# Antibody variants against holo-[acyl-carrier-protein] synthase

The target is holo-[acyl-carrier-protein] synthase from Clostridium botulinum.

Target sequence: MIKGIGTDIVEIERIKKAIESNPNFINRFFTEKEIEYFKLRKFNANTISGNFAAKEAVSKALGSGFRGFGLMDIEVLRDELGKPIVNLSDKLYKMFNLDNYNIFISISHSNTDAIAYAIIEVI

Starting Fv, numbered sequentially along each chain: VH: QVQLQQSGPRLVRPSQTLSLTCAISGDSITNSNVQWSWIRQSPSRGLEWLGRTNYNKKWLNYYAVSVKSRITVNPDTSRNQFTLQLNSVTPEDTALYYCARLLLTDKGSGFFDYWGQGTLVTVSS VL: QSALTQPASVSGSPGQSITISCTGTSSFIARRAYVSWYQQHPDKAPKVLLYDDSKRPSGVSSRFSGSKSGNTASLTISGLQAEDQADYHCSSDADFFTYVFGGGTKLTVL

Predicted structure:
Amino acid sequence: MIKGIGTDIVEIERIKKAIESNPNFINRFFTEKEIEYFKLRKFNANTISGNFAAKEAVSKALGSGFRGFGLMDIEVLRDELGKPIVNLSDKLYKMFNLDNYNIFISISHSNTDAIAYAIIEVI
Amino acid sequence: QVQLQQSGPRLVRPSQTLSLTCAISGDSITNSNVQWSWIRQSPSRGLEWLGRTNYNKKWLNYYAVSVKSRITVNPDTSRNQFTLQLNSVTPEDTALYYCARLLLTDKGSGFFDYWGQGTLVTVSS
Amino acid sequence: QSALTQPASVSGSPGQSITISCTGTSSFIARRAYVSWYQQHPDKAPKVLLYDDSKRPSGVSSRFSGSKSGNTASLTISGLQAEDQADYHCSSDADFFTYVFGGGTKLTVL
Repeated sequence: MIKGIGTDIVEIERIKKAIESNPNFINRFFTEKEIEYFKLRKFNANTISGNFAAKEAVSKALGSGFRGFGLMDIEVLRDELGKPIVNLSDKLYKMFNLDNYNIFISISHSNTDAIAYAIIEVI
Repeated sequence: QVQLQQSGPRLVRPSQTLSLTCAISGDSITNSNVQWSWIRQSPSRGLEWLGRTNYNKKWLNYYAVSVKSRITVNPDTSRNQFTLQLNSVTPEDTALYYCARLLLTDKGSGFFDYWGQGTLVTVSS
Repeated sequence: QSALTQPASVSGSPGQSITISCTGTSSFIARRAYVSWYQQHPDKAPKVLLYDDSKRPSGVSSRFSGSKSGNTASLTISGLQAEDQADYHCSSDADFFTYVFGGGTKLTVL
């Protein structure tokens, strides 16, 4: 049963300017594991923008956007094949009663924008 | 100790340019852990952030949408100061103008930890 | 860009606790930004009381505390004193690097 669906689009130049203007911007929105992944990608703005859009898309799929939680509560990593993987904080797990769930995301970008799509399925 | 000292004219005619200067002591304008802002206060609008300049490998500027077509914030490293220029002023620009330092936090946010003394600028014919 | 809403005024008696609210849109406070709080006495520049929702800079009394739930941040002043009579402003960044302020709250100590 599909619990929710969400999409988001982010202008890559906004993310690039944020990174250039505030050395702690990455620390505000991304977990340590996500930052490790960004280091391997040389802090590519496309990759960071994609992760940002994915967090936004997941928050919409939960049905409310960010209410009572933040971007740090949603972690977006990659498996060995490069497929996006989503981890939620215990706080979100309890807040939305996600005892048995699957989260699927897809990320794509153009020269100017990153888009993400999220589906939450109850098992 | 960080201090911000403001200077500039207190009366400006409509359609002219408002120009204020903020001199910094106790810190460097190129400090990459801070941002240098202009904020104004009026009875009708309360506190209103106008814009900033900051240095991180290059000079970066950000301006509030309400004024972005008219505003420039310029750093001057040789004098350790920054200026506000607001073009084409109207009486609605009458306000108490502050410069302020925004200190960046390890959460990726910031707060205004040092403020200038304020300059009341009247725009009147 | 989101506005921050504060009550125009609050009042309390010496020794009481009072709370001043700062409400943004659902996406503004909950998603993107931390809130800071400023005290402003008449004819003075604002002075920071709290940042990152609840942290106190050095030299700020522990009588000032902060919290945030959902889209509402709160400043609590315990043990209210006459010198707490002032205007109080909240602030948050609206779009990464731009800042907005609440309309301000006048605190009267009765």

Every structure and every change in binding here is predicted rather than measured.

## The VH loops and target residues 20 to 27

The likely effect of VH N33Q, L60F and T105E together is much stronger binding. VH N33 has no steady contact, whereas the longer glutamine reaches a hydrogen bond with target N24. VH F60 lies against target E20 and S21 as leucine does, but offers a broader face. VH E105 keeps the backbone hydrogen bond to target N24.

Nearby, VH N56 gains packing against target P23 and VH D106 bonds to target N27, while VH Q35 and G108 lose hydrogen bonds. No single mutation can take the credit, and all three carry forward into the incumbent, the best design so far.

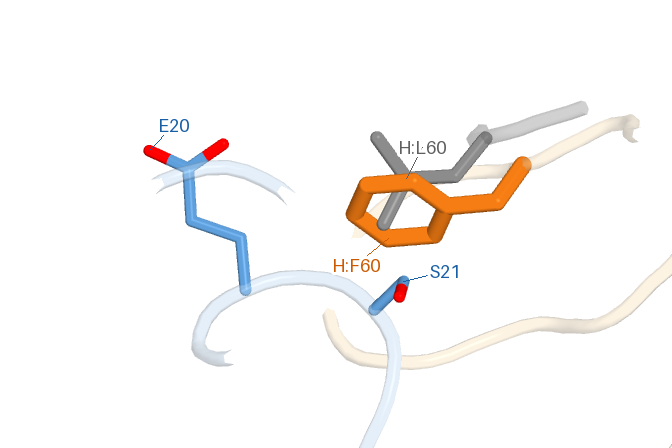
VH L60F beside target E20 and S21, with the old side chain gray, the new one orange and target residues blue. Throughout, dashed lines are the polar contacts of just the one model drawn; a bond that most other predictions lack is treated as absent in the text.

Against that incumbent, VH N56D sharply lowers predicted affinity. The asparagine hydrogen-bonds to the backbone of target E20 and rests against target P23. Aspartate yields no reliable pose, so its contacts are unknown. It plausibly suffers because it cannot donate a hydrogen bond and brings negative charge close to a glutamate.

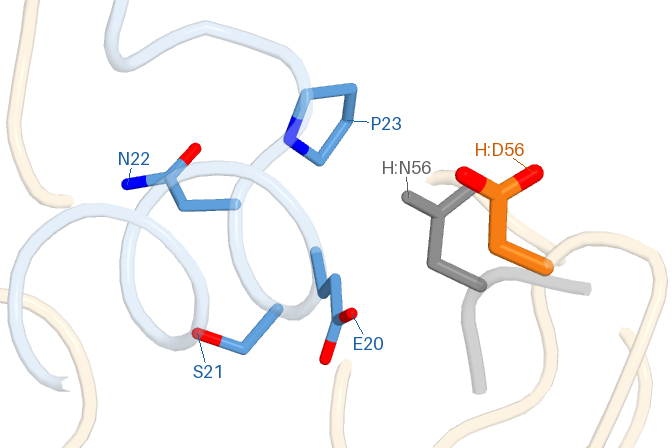
VH N56D with target E20, S21, N22 and P23.

## The VL loops and CDR-H2

Next come VH N54R, VL R31L and VL R32T, and the predicted call is greatly reduced binding. In the incumbent, VH N54 bonds to the backbone of target S21, and both VL arginines form salt bridges with target E56. The mutant cannot be placed with confidence. Removing both positive partners of that glutamate is a likely cost, though the bulky new VH arginine may also contribute.

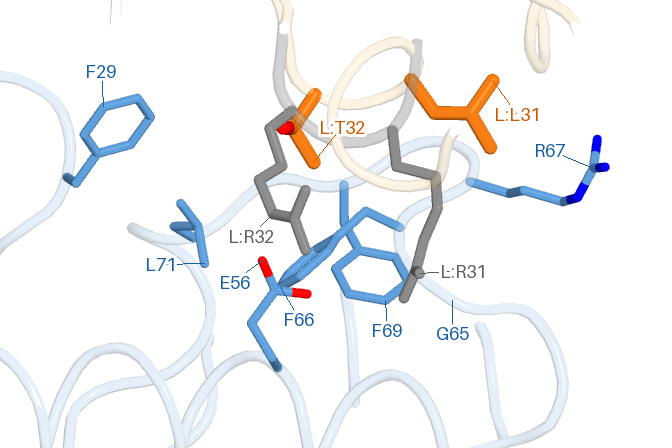
VL R31L and R32T with target residues including E56, F66 and L71.

For VH N56G with VL D95E and F96L, predicted binding heads steeply downward. VL F96 nestles among target R14, I15, A18, F25, F29 and F52, a largely hydrophobic patch, and leucine retains only R14. VL E95 loses the salt bridge that aspartate makes with target R14, while VH G56 merely grazes target E20. With three sites weakened together, the blame cannot be divided.

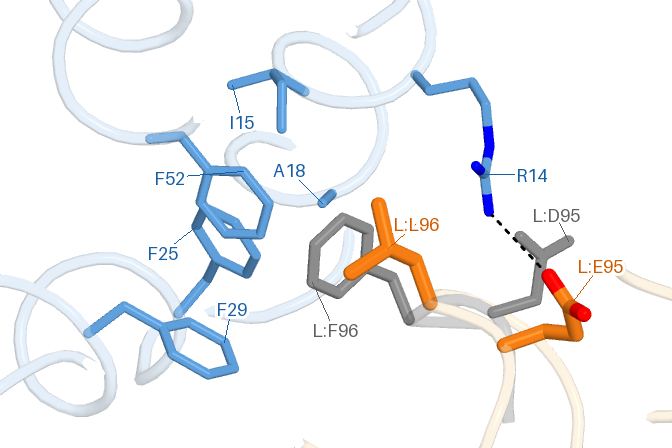
VL F96L and D95E with target R14, I15, A18, F25, F29 and F52.

VL F97H is likely to make binding weaker. Phenylalanine lies against target R14, K17 and A18, while histidine keeps only the last two, and VH N56 loses its packing with target P23. A polar ring is probably a poorer match for an alanine methyl group and the hydrocarbon stem of a lysine.

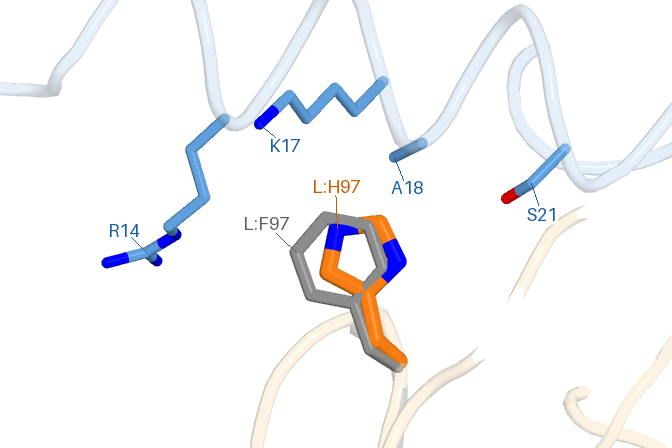
VL F97H with target R14, K17, A18 and S21.

With the incumbent as the baseline, VH F60L, VH D106G and VL R31G lower expected affinity by a wide margin. VH L60 still contacts target E20 and S21, but VH G106 gives up the hydrogen bond to target N27. VL G31 loses both the salt bridge to target E56 and the packing against target F66. The missing arginine is a reasonable suspect, although this design does not isolate it.

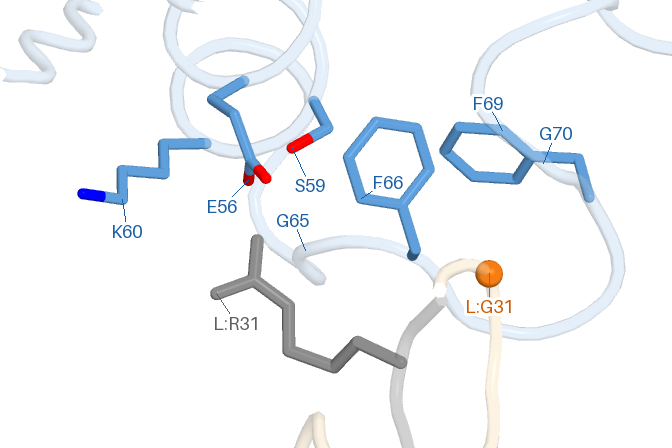
VL R31G with target residues including E56, F66, F69 and G70.

Pairing VH R52G with VL F96L draws a prediction of much reduced binding. VH R52 only brushes target S21, and glycine makes no steady contact. VL L96 holds on to target R14, A18 and F25 but misses I15, F29 and F52, and new contacts from VH N61 and Y62 do not compensate. Both designs carrying this leucine fare badly, suggesting that the patch prefers a large aromatic ring, though neither tests it alone.

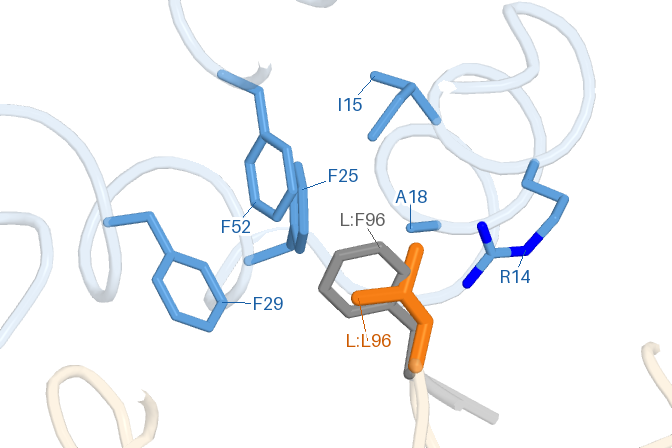
VL F96L with target R14, I15, A18, F25, F29 and F52.

## Around CDR-H3 and target N24 to R28

With VH G108T, the direction of modelled binding is downward. Glycine lightly touches target R28, while threonine makes a backbone hydrogen bond to target N24. Elsewhere, the salt bridge between VH K58 and target E20 disappears. That trade does not clearly explain the decline, and the loop may simply need the backbone freedom of glycine.

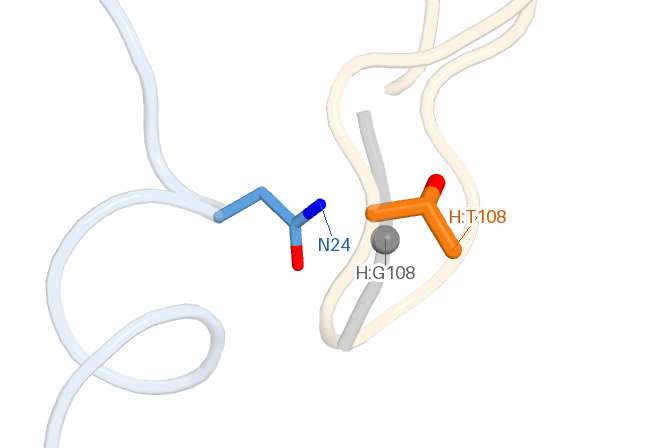
VH G108T with target N24.

The likely effect of VH D106S is binding that is neither stronger nor weaker. Aspartate hydrogen-bonds to target N27, whereas serine only skims target N24 and N27. The bond appears to be worth little, as is common where water can substitute. The incumbent keeps its aspartate.

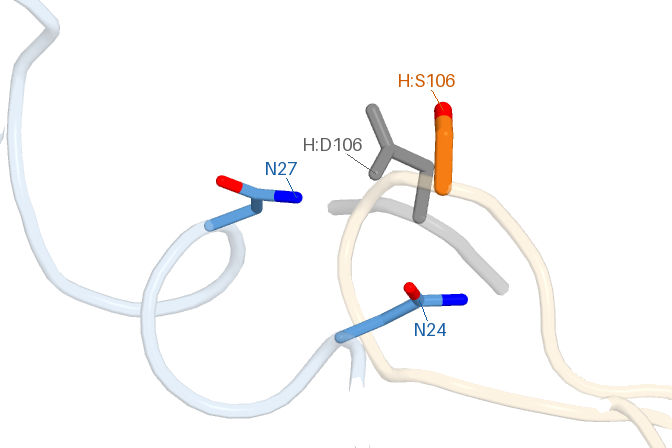
VH D106S with target N24 and N27.

Relative to the incumbent, VH N56S, VH G108S and VL A33K lower computed affinity. VH S56 preserves the bond to the backbone of target E20 but leans on target S21 instead of P23, and VH K58 loses its salt bridge. The other two positions make only glancing contact with target R28, before and after. Altered packing or the loss of glycine could each be responsible.

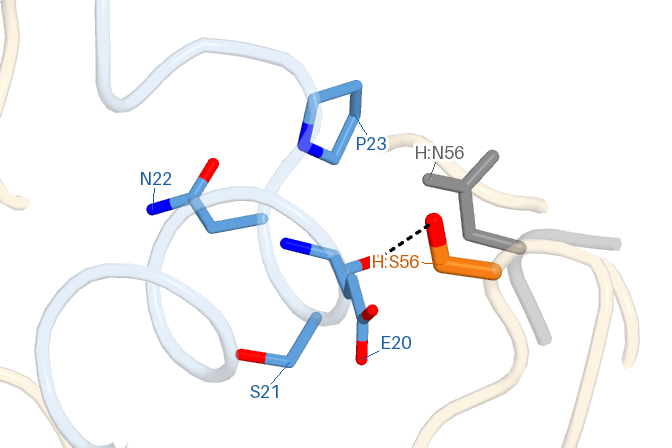
VH N56S with target E20, S21, N22 and P23.

## CDR-L3 at target K17 and A18

Turning to VL F97L, the predicted call is enhanced binding. Leucine keeps the packing against target K17 and A18 and lets go of R14. VH R52 gains a hydrogen bond to target S21 and VH Y62 settles against target K17, while VH K58 and VL D95 lose their salt bridges.

Histidine retains the same two target partners yet fares worse, so a compact, nonpolar side chain may be what helps the neighbors fit. This design becomes the incumbent.

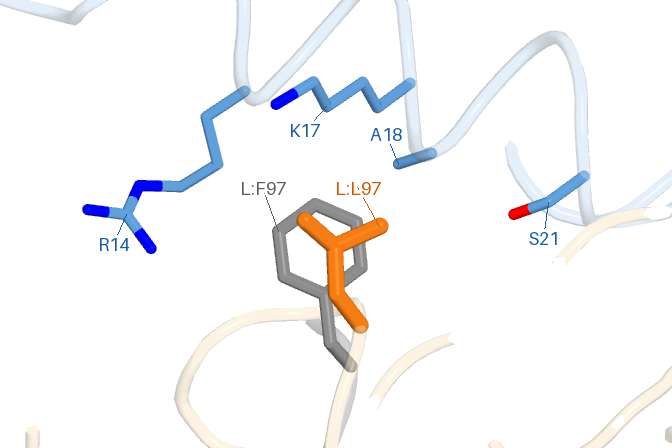
VL F97L with target R14, K17, A18 and S21.

## CDR-H2 and CDR-H3 around target P23

For VH L104Y, predicted binding moves downward. Leucine rests on target N22, and tyrosine extends that contact to target N24. The VL D95 salt bridge returns, but VH E105 loses its backbone hydrogen bond to target N24. The larger ring may nudge the loop out of position.

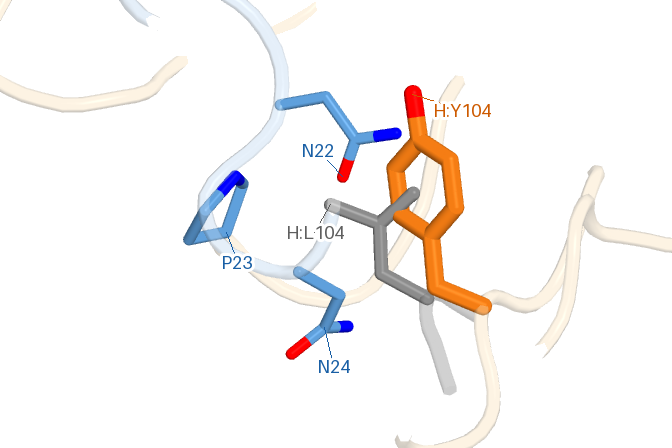
VH L104Y with target N22, P23 and N24.

Together, VH K57G and E105T are likely to make binding stronger. VH position 57 has no lasting target contact in either form, and threonine, the starting residue at VH 105, keeps the backbone bond to target N24. The one new contact is VH L104 against target P23. A change in loop shape could explain the gain, but neither mutation is tested alone. Both join the incumbent.

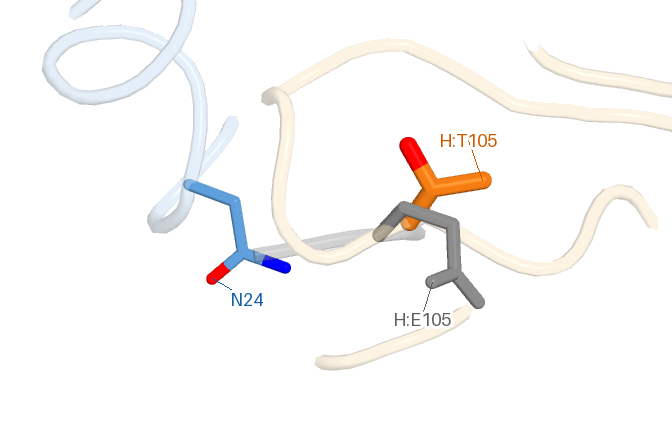
VH E105T with target N24.

From this new baseline, VH F60S greatly lowers predicted affinity. Phenylalanine covers target E20 and S21, whereas serine scarcely reaches S21. VH K58 regains its salt bridge to target E20 without rescuing the design. This suggests that covering the helix surface matters, even though the target residues here are polar.

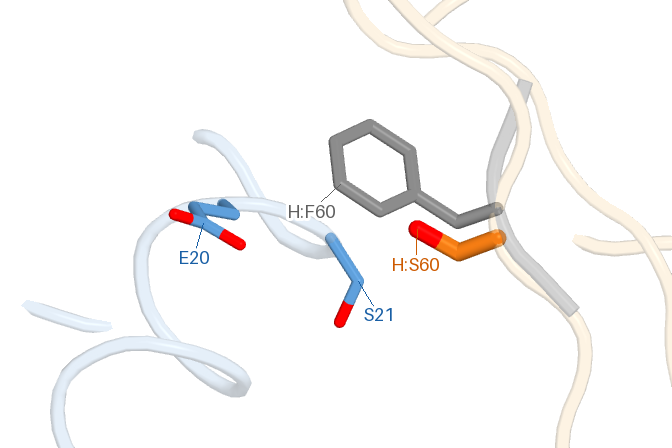
VH F60S with target E20 and S21.

For VH K107R and G108K with VL L97V, the prediction is greatly reduced binding. In this incumbent, VH G108 makes backbone hydrogen bonds to target N22 and R28, and lysine there holds no steady contact. VH position 107 stays peripheral, and VL V97 still meets target K17 and A18. The contacts point toward VH 108, where a long, positive side chain may sit badly beside target R28, though the other mutations could contribute.

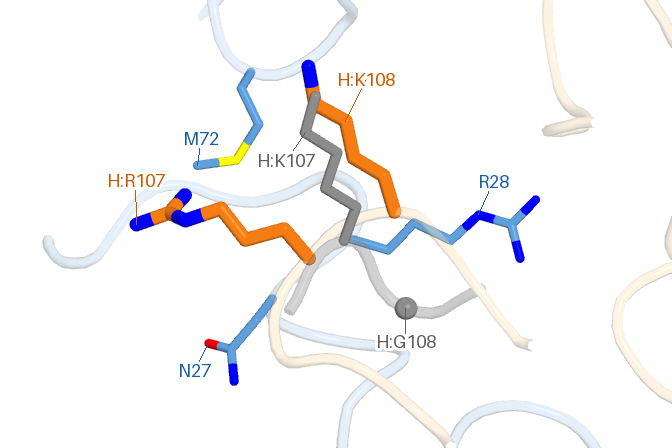
VH G108K and K107R with target N27, R28 and M72, with the old binder overlaid on the new pose.

## The whole interface

The best design overall carries VH N33Q, K57G and L60F plus VL F97L, and it is predicted to bind far better than the start.

Final sequence: VH: QVQLQQSGPRLVRPSQTLSLTCAISGDSITNSQVQWSWIRQSPSRGLEWLGRTNYNGKWFNYYAVSVKSRITVNPDTSRNQFTLQLNSVTPEDTALYYCARLLLTDKGSGFFDYWGQGTLVTVSS VL: QSALTQPASVSGSPGQSITISCTGTSSFIARRAYVSWYQQHPDKAPKVLLYDDSKRPSGVSSRFSGSKSGNTASLTISGLQAEDQADYHCSSDADFLTYVFGGGTKLTVL

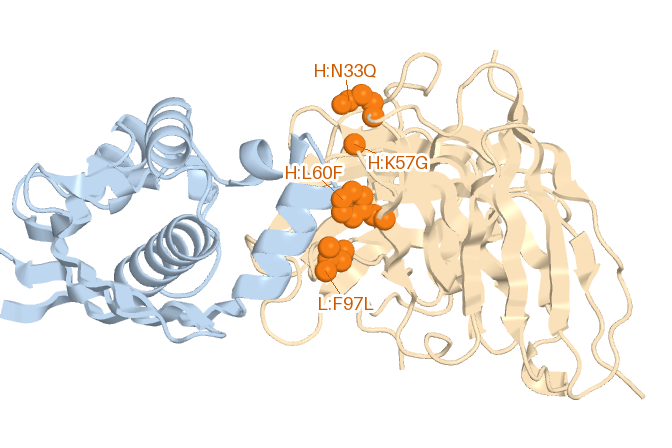
The final complex, with the target pale blue, the binder pale orange and side chains that differ from the start as orange spheres.

The predictions favor nonpolar side chains sized to each site. That means phenylalanine at VL 96 for the patch around target I15, F25, F29 and F52, and another at VH 60 over target E20 and S21. Leucine is preferred at VL 97 against target K17 and A18, and at VH 104 against target N22 and P23.

Around these, the favored design keeps asparagine at VH 56 for the backbone of target E20 and glycine at VH 108. It also has VH Q33 at target N24, VH R52 and N54 at target S21, and VL R31 and R32 at target E56, although support for these comes only from combined mutations.

The predictions argue against aspartate at VH 56, a small polar residue at VH 60, histidine at VL 97, tyrosine at VH 104 and added bulk at VH 108. They are more forgiving of losing the VH D106 hydrogen bond or the VH K58 and VL D95 salt bridges, so those contacts seem less worth protecting than well-fitted packing.